# Edits to a nanobody modelled against adenine DNA glycosylase

The starting design is a 118-residue nanobody (VHH) that sits on a largely helical surface of its target, adenine DNA glycosylase.

Target sequence: MAAADGRRRHAELQHQRRPLVQALLLAWFAEHGRDLPWRRTRDPYAILVSEVMLQQTQVARVVPRYLAFLERWPTVEALAAAGPAEVIREWQGLGYNRRALNLHRAACRIAAEGWPNDLAELPGVGRYTANAIARFAFDREVLPVDTNVRRVLERTGGAFGPASAHALMDLGATICLARVPRCEACPLAERCPSRGRRYAPLRKQTRFEGSFRQRRARALTLVAARPRRRSSLDEEAIGSLAADGLVQVRRGLVTLPDGS

Starting nanobody: QVKLEESGGGLVQAGGSLRLSCAASGSTGSIILMGWFRQAPGKEREFVADIIWPVDYTYYADSVKGRFTIYRDNYKNTVYLQMNSLKPEDTAVYYCNAGLLTTKRLYWGQGTQVTVSS

Residues are numbered sequentially along each chain, not by an antibody scheme. All structures, and all verdicts on whether binding rises, falls or holds, come from computation rather than measurement.

In CDR1, Ile32 and Leu33 together cover target Pro19, Leu20, Ala23, Leu24 and Ala27. Framework Phe47 and CDR2 Asp50 also meet target Pro19. Further along CDR2, Ile52, Tyr57 and Tyr59 spread across target Arg18, Gln22, Ala23, Leu26 and Ala163. In CDR3, Leu101, Lys104 and Leu106 rest on target Ala27, Leu24 and Leu20, respectively. Each mutant is compared with the parent sequence, meaning the best design up to that point.

## p.Leu33Ile

The CDR1 edit p.Leu33Ile is expected to enhance affinity. Isoleucine keeps leucine's contacts with target Pro19 and Ala23 but leaves Leu20. Elsewhere, target Arg17 gains a salt bridge with binder Asp50 and contacts with binder Phe47 and Tyr59. The benefit may therefore come from a small change in how the nanobody sits. This mutant becomes the parent sequence.

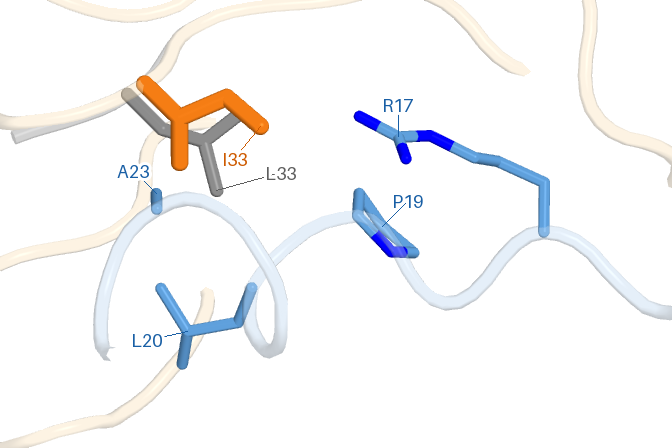
p.Leu33Ile beside target Arg17, Pro19, Leu20 and Ala23, with the old side chain gray, the new one orange and target residues blue. Dashes in these pictures mark polar contacts in a single prediction; the description keeps to bonds found in a majority of the models.

## p.Tyr59Gln and p.Arg105Glu

With p.Tyr59Gln in CDR2 and p.Arg105Glu in CDR3, predicted affinity is higher. Gln59 preserves tyrosine's hydrogen bond to target Gln22 without the ring's packing. Arg105 only grazed target Leu20 and Arg191, whereas Glu105 forms salt bridges with target Arg17 and Arg191.

Target Arg17 trades binder Phe47 and Asp50 for this glutamate and the Lys104 backbone. Binder Ile33 reaches target Leu20 and binder Phe37 meets target Gln16, while binder Ile52 leaves target Gln22. Matching charge is a plausible cause of the gain, although neither edit is tested alone. Both are carried forward.

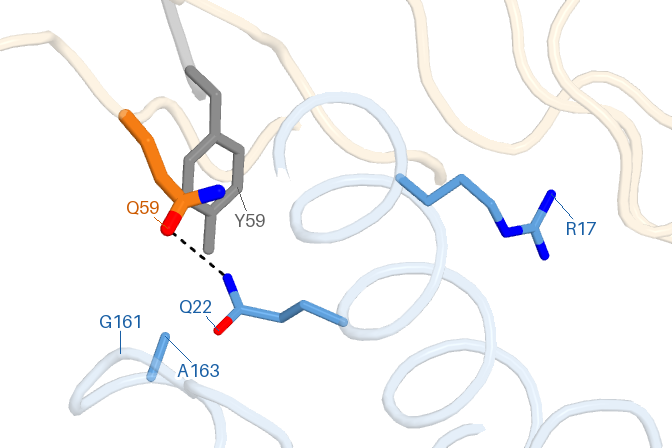
p.Tyr59Gln with target Arg17, Gln22, Gly161 and Ala163.

## p.Pro54Val

The CDR2 edit p.Pro54Val leaves predicted affinity about the same. Proline has no lasting contact with the target, while valine reaches target Ala27. This added nonpolar contact apparently contributes little, and the parent sequence stands.

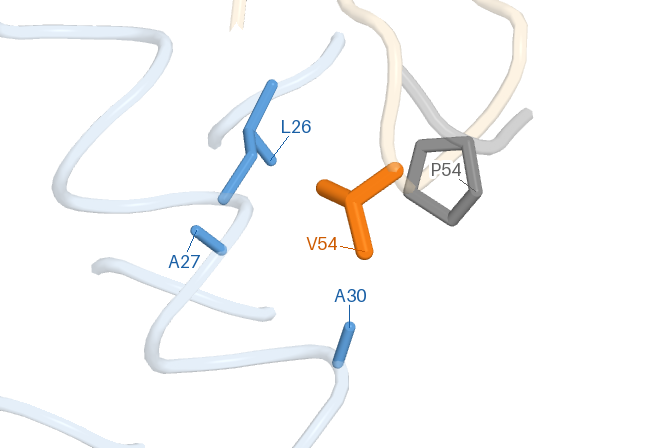
p.Pro54Val near target Leu26, Ala27 and Ala30.

## p.Leu106Met

The modelled interaction gets much weaker with p.Leu106Met in CDR3. Leu106 lies against target Arg17 and Leu20, but the mutant cannot be placed reliably on the target. Since methionine is also hydrophobic, the site may depend on leucine's compact, branched shape. Leucine stays.

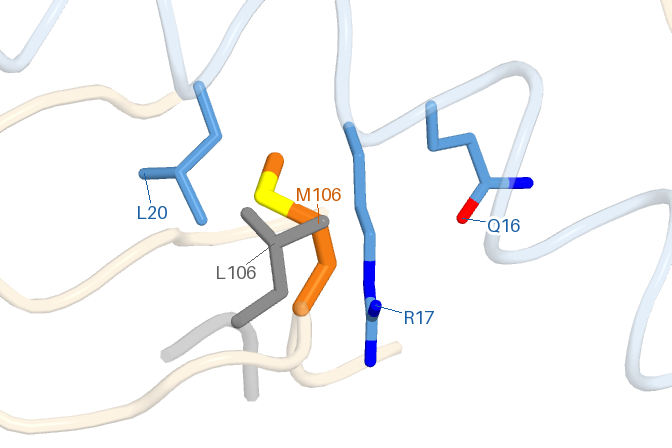
p.Leu106Met beside target Gln16, Arg17 and Leu20.

## p.Ile33Leu and p.Tyr57Met

Together, p.Ile33Leu in CDR1 and p.Tyr57Met in CDR2 are expected to preserve affinity. Leu33 retains target Pro19 and Leu20 but loses Ala23. Met57 keeps tyrosine's contact with target Ala163 and adds Leu26. Binder Phe37 also gains target Pro19, and binder Pro54 gains target Ala27. The edits may offset each other, or both may be neutral in this setting. Neither is kept.

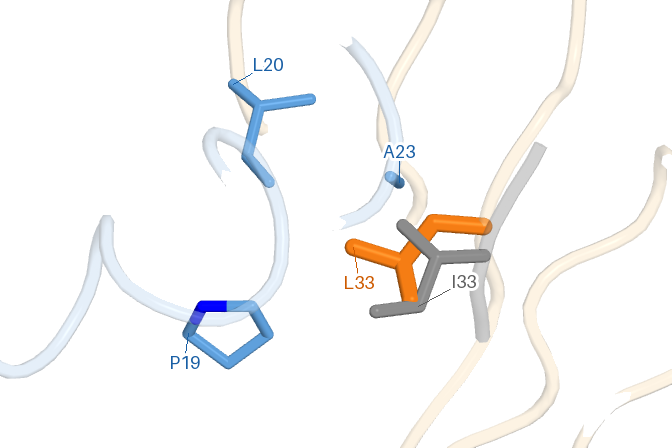
p.Ile33Leu against target Pro19, Leu20 and Ala23.

## p.Gly99Val

The p.Gly99Val mutant is expected to be a far weaker binder. Gly99, in CDR3, only brushes target Leu20, and with valine there the model finds no dependable binding arrangement. A side chain may crowd the target helix, or the loop may need glycine's backbone freedom. The edit is dropped.

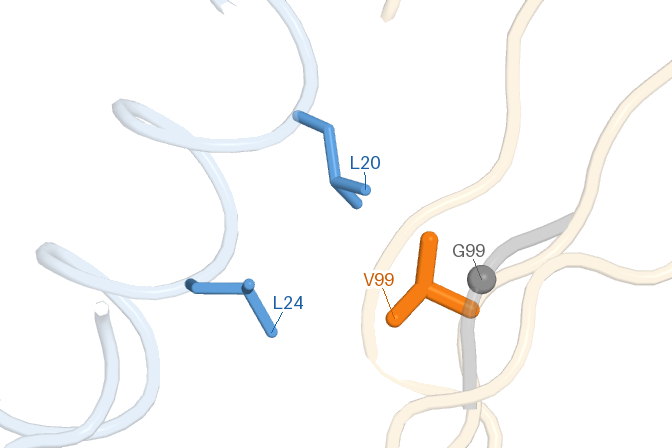
p.Gly99Val near target Leu20 and Leu24.

## p.Ile33Val, p.Tyr57Trp and p.Leu101Thr

Combining p.Ile33Val, p.Tyr57Trp and p.Leu101Thr, one in each CDR, is expected to reduce affinity sharply. In the parent sequence, Ile33 covers target Pro19, Leu20 and Ala23, Tyr57 meets target Ala163, and Leu101 skims target Leu24 and Ala27. The mutant's placement is uncertain, so its contacts offer no explanation. Less nonpolar surface at 33 or 101, or more bulk at 57, could be responsible. All three are discarded.

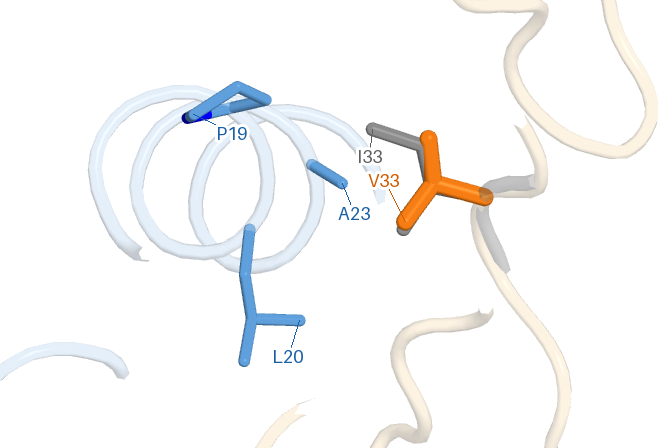
p.Ile33Val, overlaid on the parent pose, with target Pro19, Leu20 and Ala23.

## p.Ile32Val, p.Gly99Glu and p.Glu105Asp

Predicted affinity is much lower with p.Ile32Val, p.Gly99Glu and p.Glu105Asp, and no credible complex emerges. Valine shortens the CDR1 side chain that spans target Ala23, Leu24 and Ala27. In CDR3, Glu99 brings charge near hydrophobic target Leu20, and aspartate has less reach toward target Arg17 and Arg191. Losing Gly99 might suffice, but the effects cannot be separated. The parent sequence is retained.

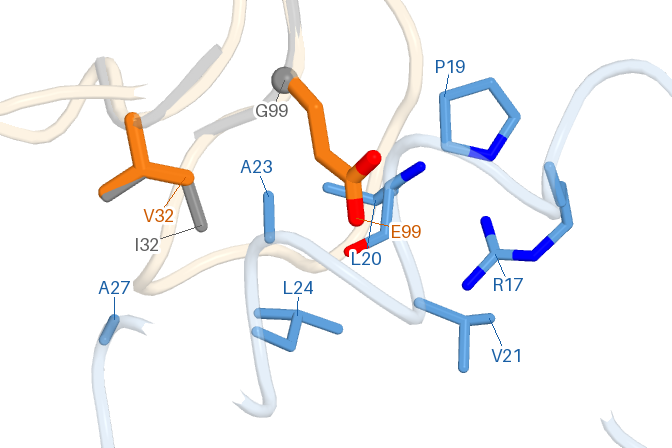
p.Ile32Val and p.Gly99Glu, overlaid on the parent pose, with target Arg17, Pro19, Leu20, Val21, Ala23, Leu24 and Ala27.

## p.Gln59Arg and p.Gly99Asn

The pair p.Gln59Arg and p.Gly99Asn makes the modelled interaction far weaker, leaving the binding position unresolved. Arginine replaces the hydrogen-bond partner of target Gln22 and adds positive charge near an arginine-bearing stretch of the target. Asparagine again puts a side chain where glycine approaches target Leu20, so the result says little about Arg59 itself. Neither edit is adopted.

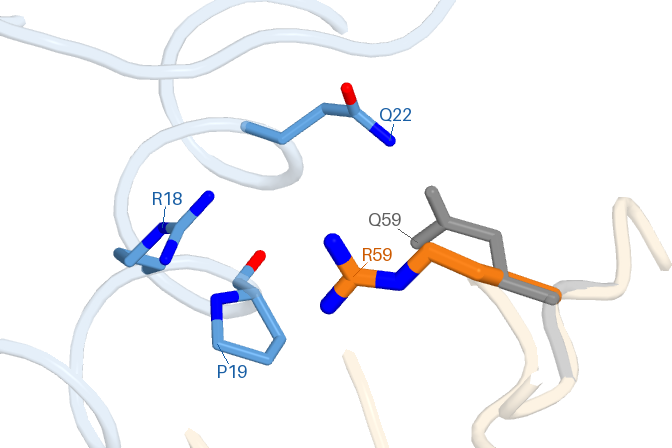
p.Gln59Arg, overlaid on the parent pose, with target Arg18, Pro19 and Gln22.

## p.Ile33Glu and p.Gly99Asn

A mutant carrying p.Ile33Glu and p.Gly99Asn is expected to be a much weaker binder. It yields no trustworthy docked structure. Glu33 would press a carboxylate onto nonpolar target Pro19, Leu20 and Ala23, which is usually costly, but the loss of Gly99 may equally account for the result. The parent sequence is unchanged.

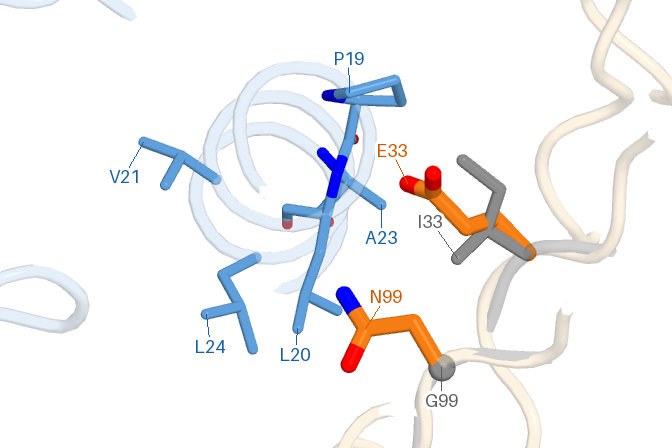
p.Ile33Glu and p.Gly99Asn, overlaid on the parent pose, with target Pro19, Leu20, Val21, Ala23 and Leu24.

## p.Trp53Phe, p.Pro54Val and p.Tyr57Leu

The modelled interaction gets stronger with the CDR2 edits p.Trp53Phe, p.Pro54Val and p.Tyr57Leu. Neither aromatic residue at 53 engages the target consistently. Val54, unlike proline, rests on target Leu26. Leu57 exchanges tyrosine's packing against target Ala163 for light contact with Gln22, Leu26 and Ala163. In CDR3, Lys104 gains a hydrogen bond to the backbone of target Pro187.

Because p.Pro54Val alone is neutral, the gain probably involves one or both of the other edits, perhaps through a better fit of the whole loop. All three enter the parent sequence.

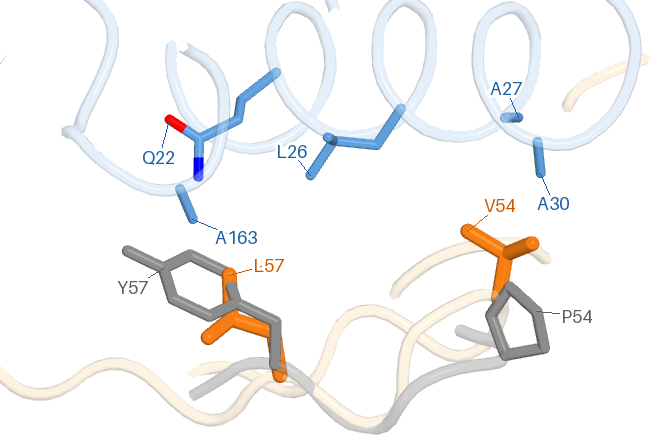
p.Tyr57Leu and p.Pro54Val with target Gln22, Leu26, Ala27, Ala30 and Ala163.

## p.Val54His, p.Leu57Phe and p.Leu106Phe

Introducing p.Val54His, p.Leu57Phe and p.Leu106Phe is expected to reduce affinity greatly, and the resulting pose is unreliable. Rings replace aliphatic side chains at 54 and 57, near target Leu26, and at 106, against target Arg17 and Leu20. Position 57 has already accommodated tyrosine, whereas 106 does not tolerate methionine. Phe106 is thus a reasonable suspect, though it is not isolated. None is carried forward.

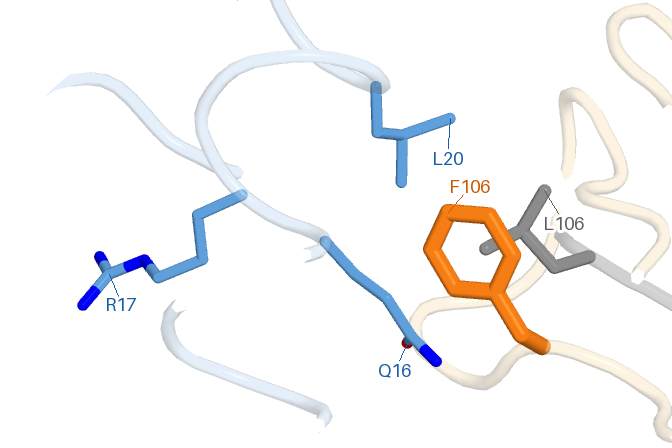
p.Leu106Phe beside target Gln16, Arg17 and Leu20.

## p.Leu106His

With p.Leu106His alone, predicted affinity is far lower. Leucine's packing against target Arg17 and Leu20 gives way to a model with no well-defined binding mode. Histidine is flat and polar, and the results with all three replacements suggest that this site needs both the shape and the hydrophobicity of leucine. Leu106 remains.

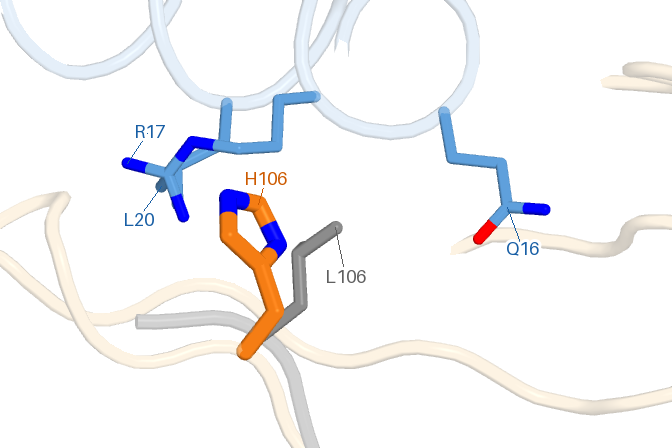
p.Leu106His, overlaid on the parent pose, with target Gln16, Arg17 and Leu20.

## p.Leu101Ile

The CDR3 edit p.Leu101Ile is expected to leave affinity essentially unchanged. Both isomers make only glancing contact with target Leu24 and Ala27, although binder Val54 now also reaches target Ala27. Position 101 seems too loosely engaged for the branching to matter. The parent sequence keeps leucine.

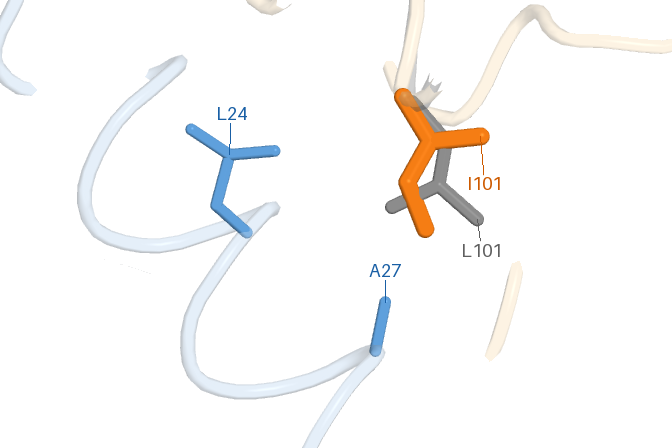
p.Leu101Ile near target Leu24 and Ala27.

## p.Leu100Arg and p.Lys104Val

The mutant with p.Leu100Arg and p.Lys104Val, both in CDR3, is expected to be a far weaker binder. The model cannot position it convincingly. Arginine adds charge where Leu100 lightly touches target Leu20 and Leu24. Lys104 lies along target Leu24 and hydrogen-bonds to the target Pro187 backbone, a reach valine cannot match, while its own backbone binds target Arg17. Either edit could cause the loss, and both are set aside.

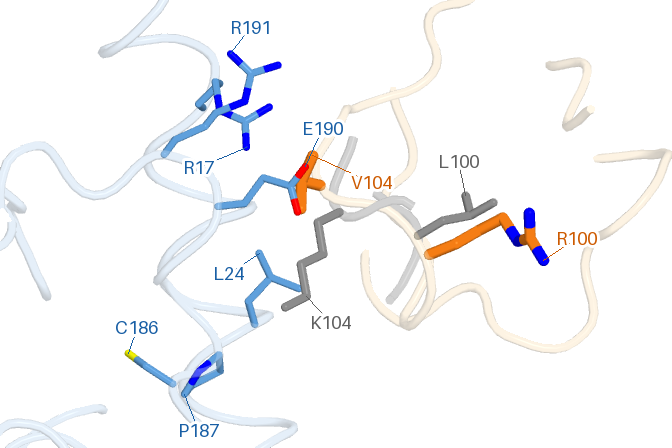
p.Lys104Val and p.Leu100Arg, overlaid on the parent pose, with target Arg17, Leu24, Cys186, Pro187, Glu190 and Arg191.

## p.Val54Ile and p.Glu105Thr

Predicted affinity is lower with p.Val54Ile and p.Glu105Thr. Position 54 moves its contact from target Leu26 to Ala30. Thr105 loses the salt bridges to target Arg17 and Arg191, and only grazes Leu20 and Arg191. Binder Lys104 exchanges its hydrogen bonds with target Arg17 and Pro187 for a backbone bond to Arg191, and binder Leu106 leaves target Arg17. Disruption of this polar network is the likelier cause, although Ile54 may contribute. Neither edit is kept.

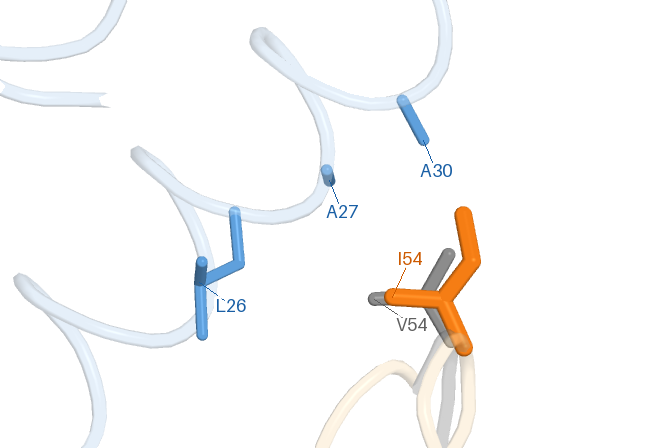
p.Val54Ile near target Leu26, Ala27 and Ala30.

## The resulting design

The best design carries p.Leu33Ile, p.Trp53Phe, p.Pro54Val, p.Tyr57Leu, p.Tyr59Gln and p.Arg105Glu. Its predicted affinity is much higher than that of the starting design, and its interface is modelled with confidence.

Final nanobody: QVKLEESGGGLVQAGGSLRLSCAASGSTGSIIIMGWFRQAPGKEREFVADIIFVVDLTQYADSVKGRFTIYRDNYKNTVYLQMNSLKPEDTAVYYCNAGLLTTKELYWGQGTQVTVSS

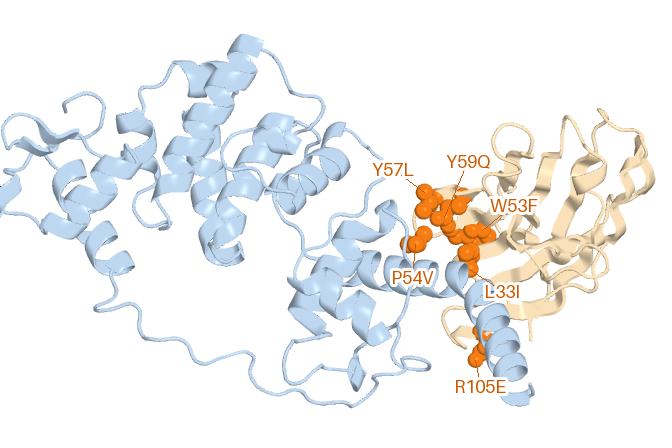
The whole final complex, with the target pale blue, the binder pale orange and side chains that differ from the start as orange spheres.

## What the target wants from a binder

The predictions favor aliphatic cover for the target helix from Pro19 to Ala27, supplied by binder Ile32, Ile33, Ile52, Val54 and Leu106. Framework Phe37, Phe47 and Trp108 extend this cover around target Gln16 and Pro19. Position 106 appears to need leucine and position 99 glycine. Position 101 accepts leucine or isoleucine, and the favored CDR2 combines Phe53, Val54 and Leu57.

Around that core, the predictions favor glutamate at binder position 105 to bridge target Arg17 and Arg191, lysine at 104 to reach target Pro187, and a hydrogen-bond partner for target Gln22, such as Gln59. Binder Glu44 lies near the like-charged target Glu12, a possible repulsion that remains untested.

The clearest changes to avoid are replacing Leu106 and adding a side chain at 99. Evidence from combined edits also argues, less firmly, against placing charge on the hydrophobic patch, shortening its isoleucines, or giving up Lys104 or Glu105.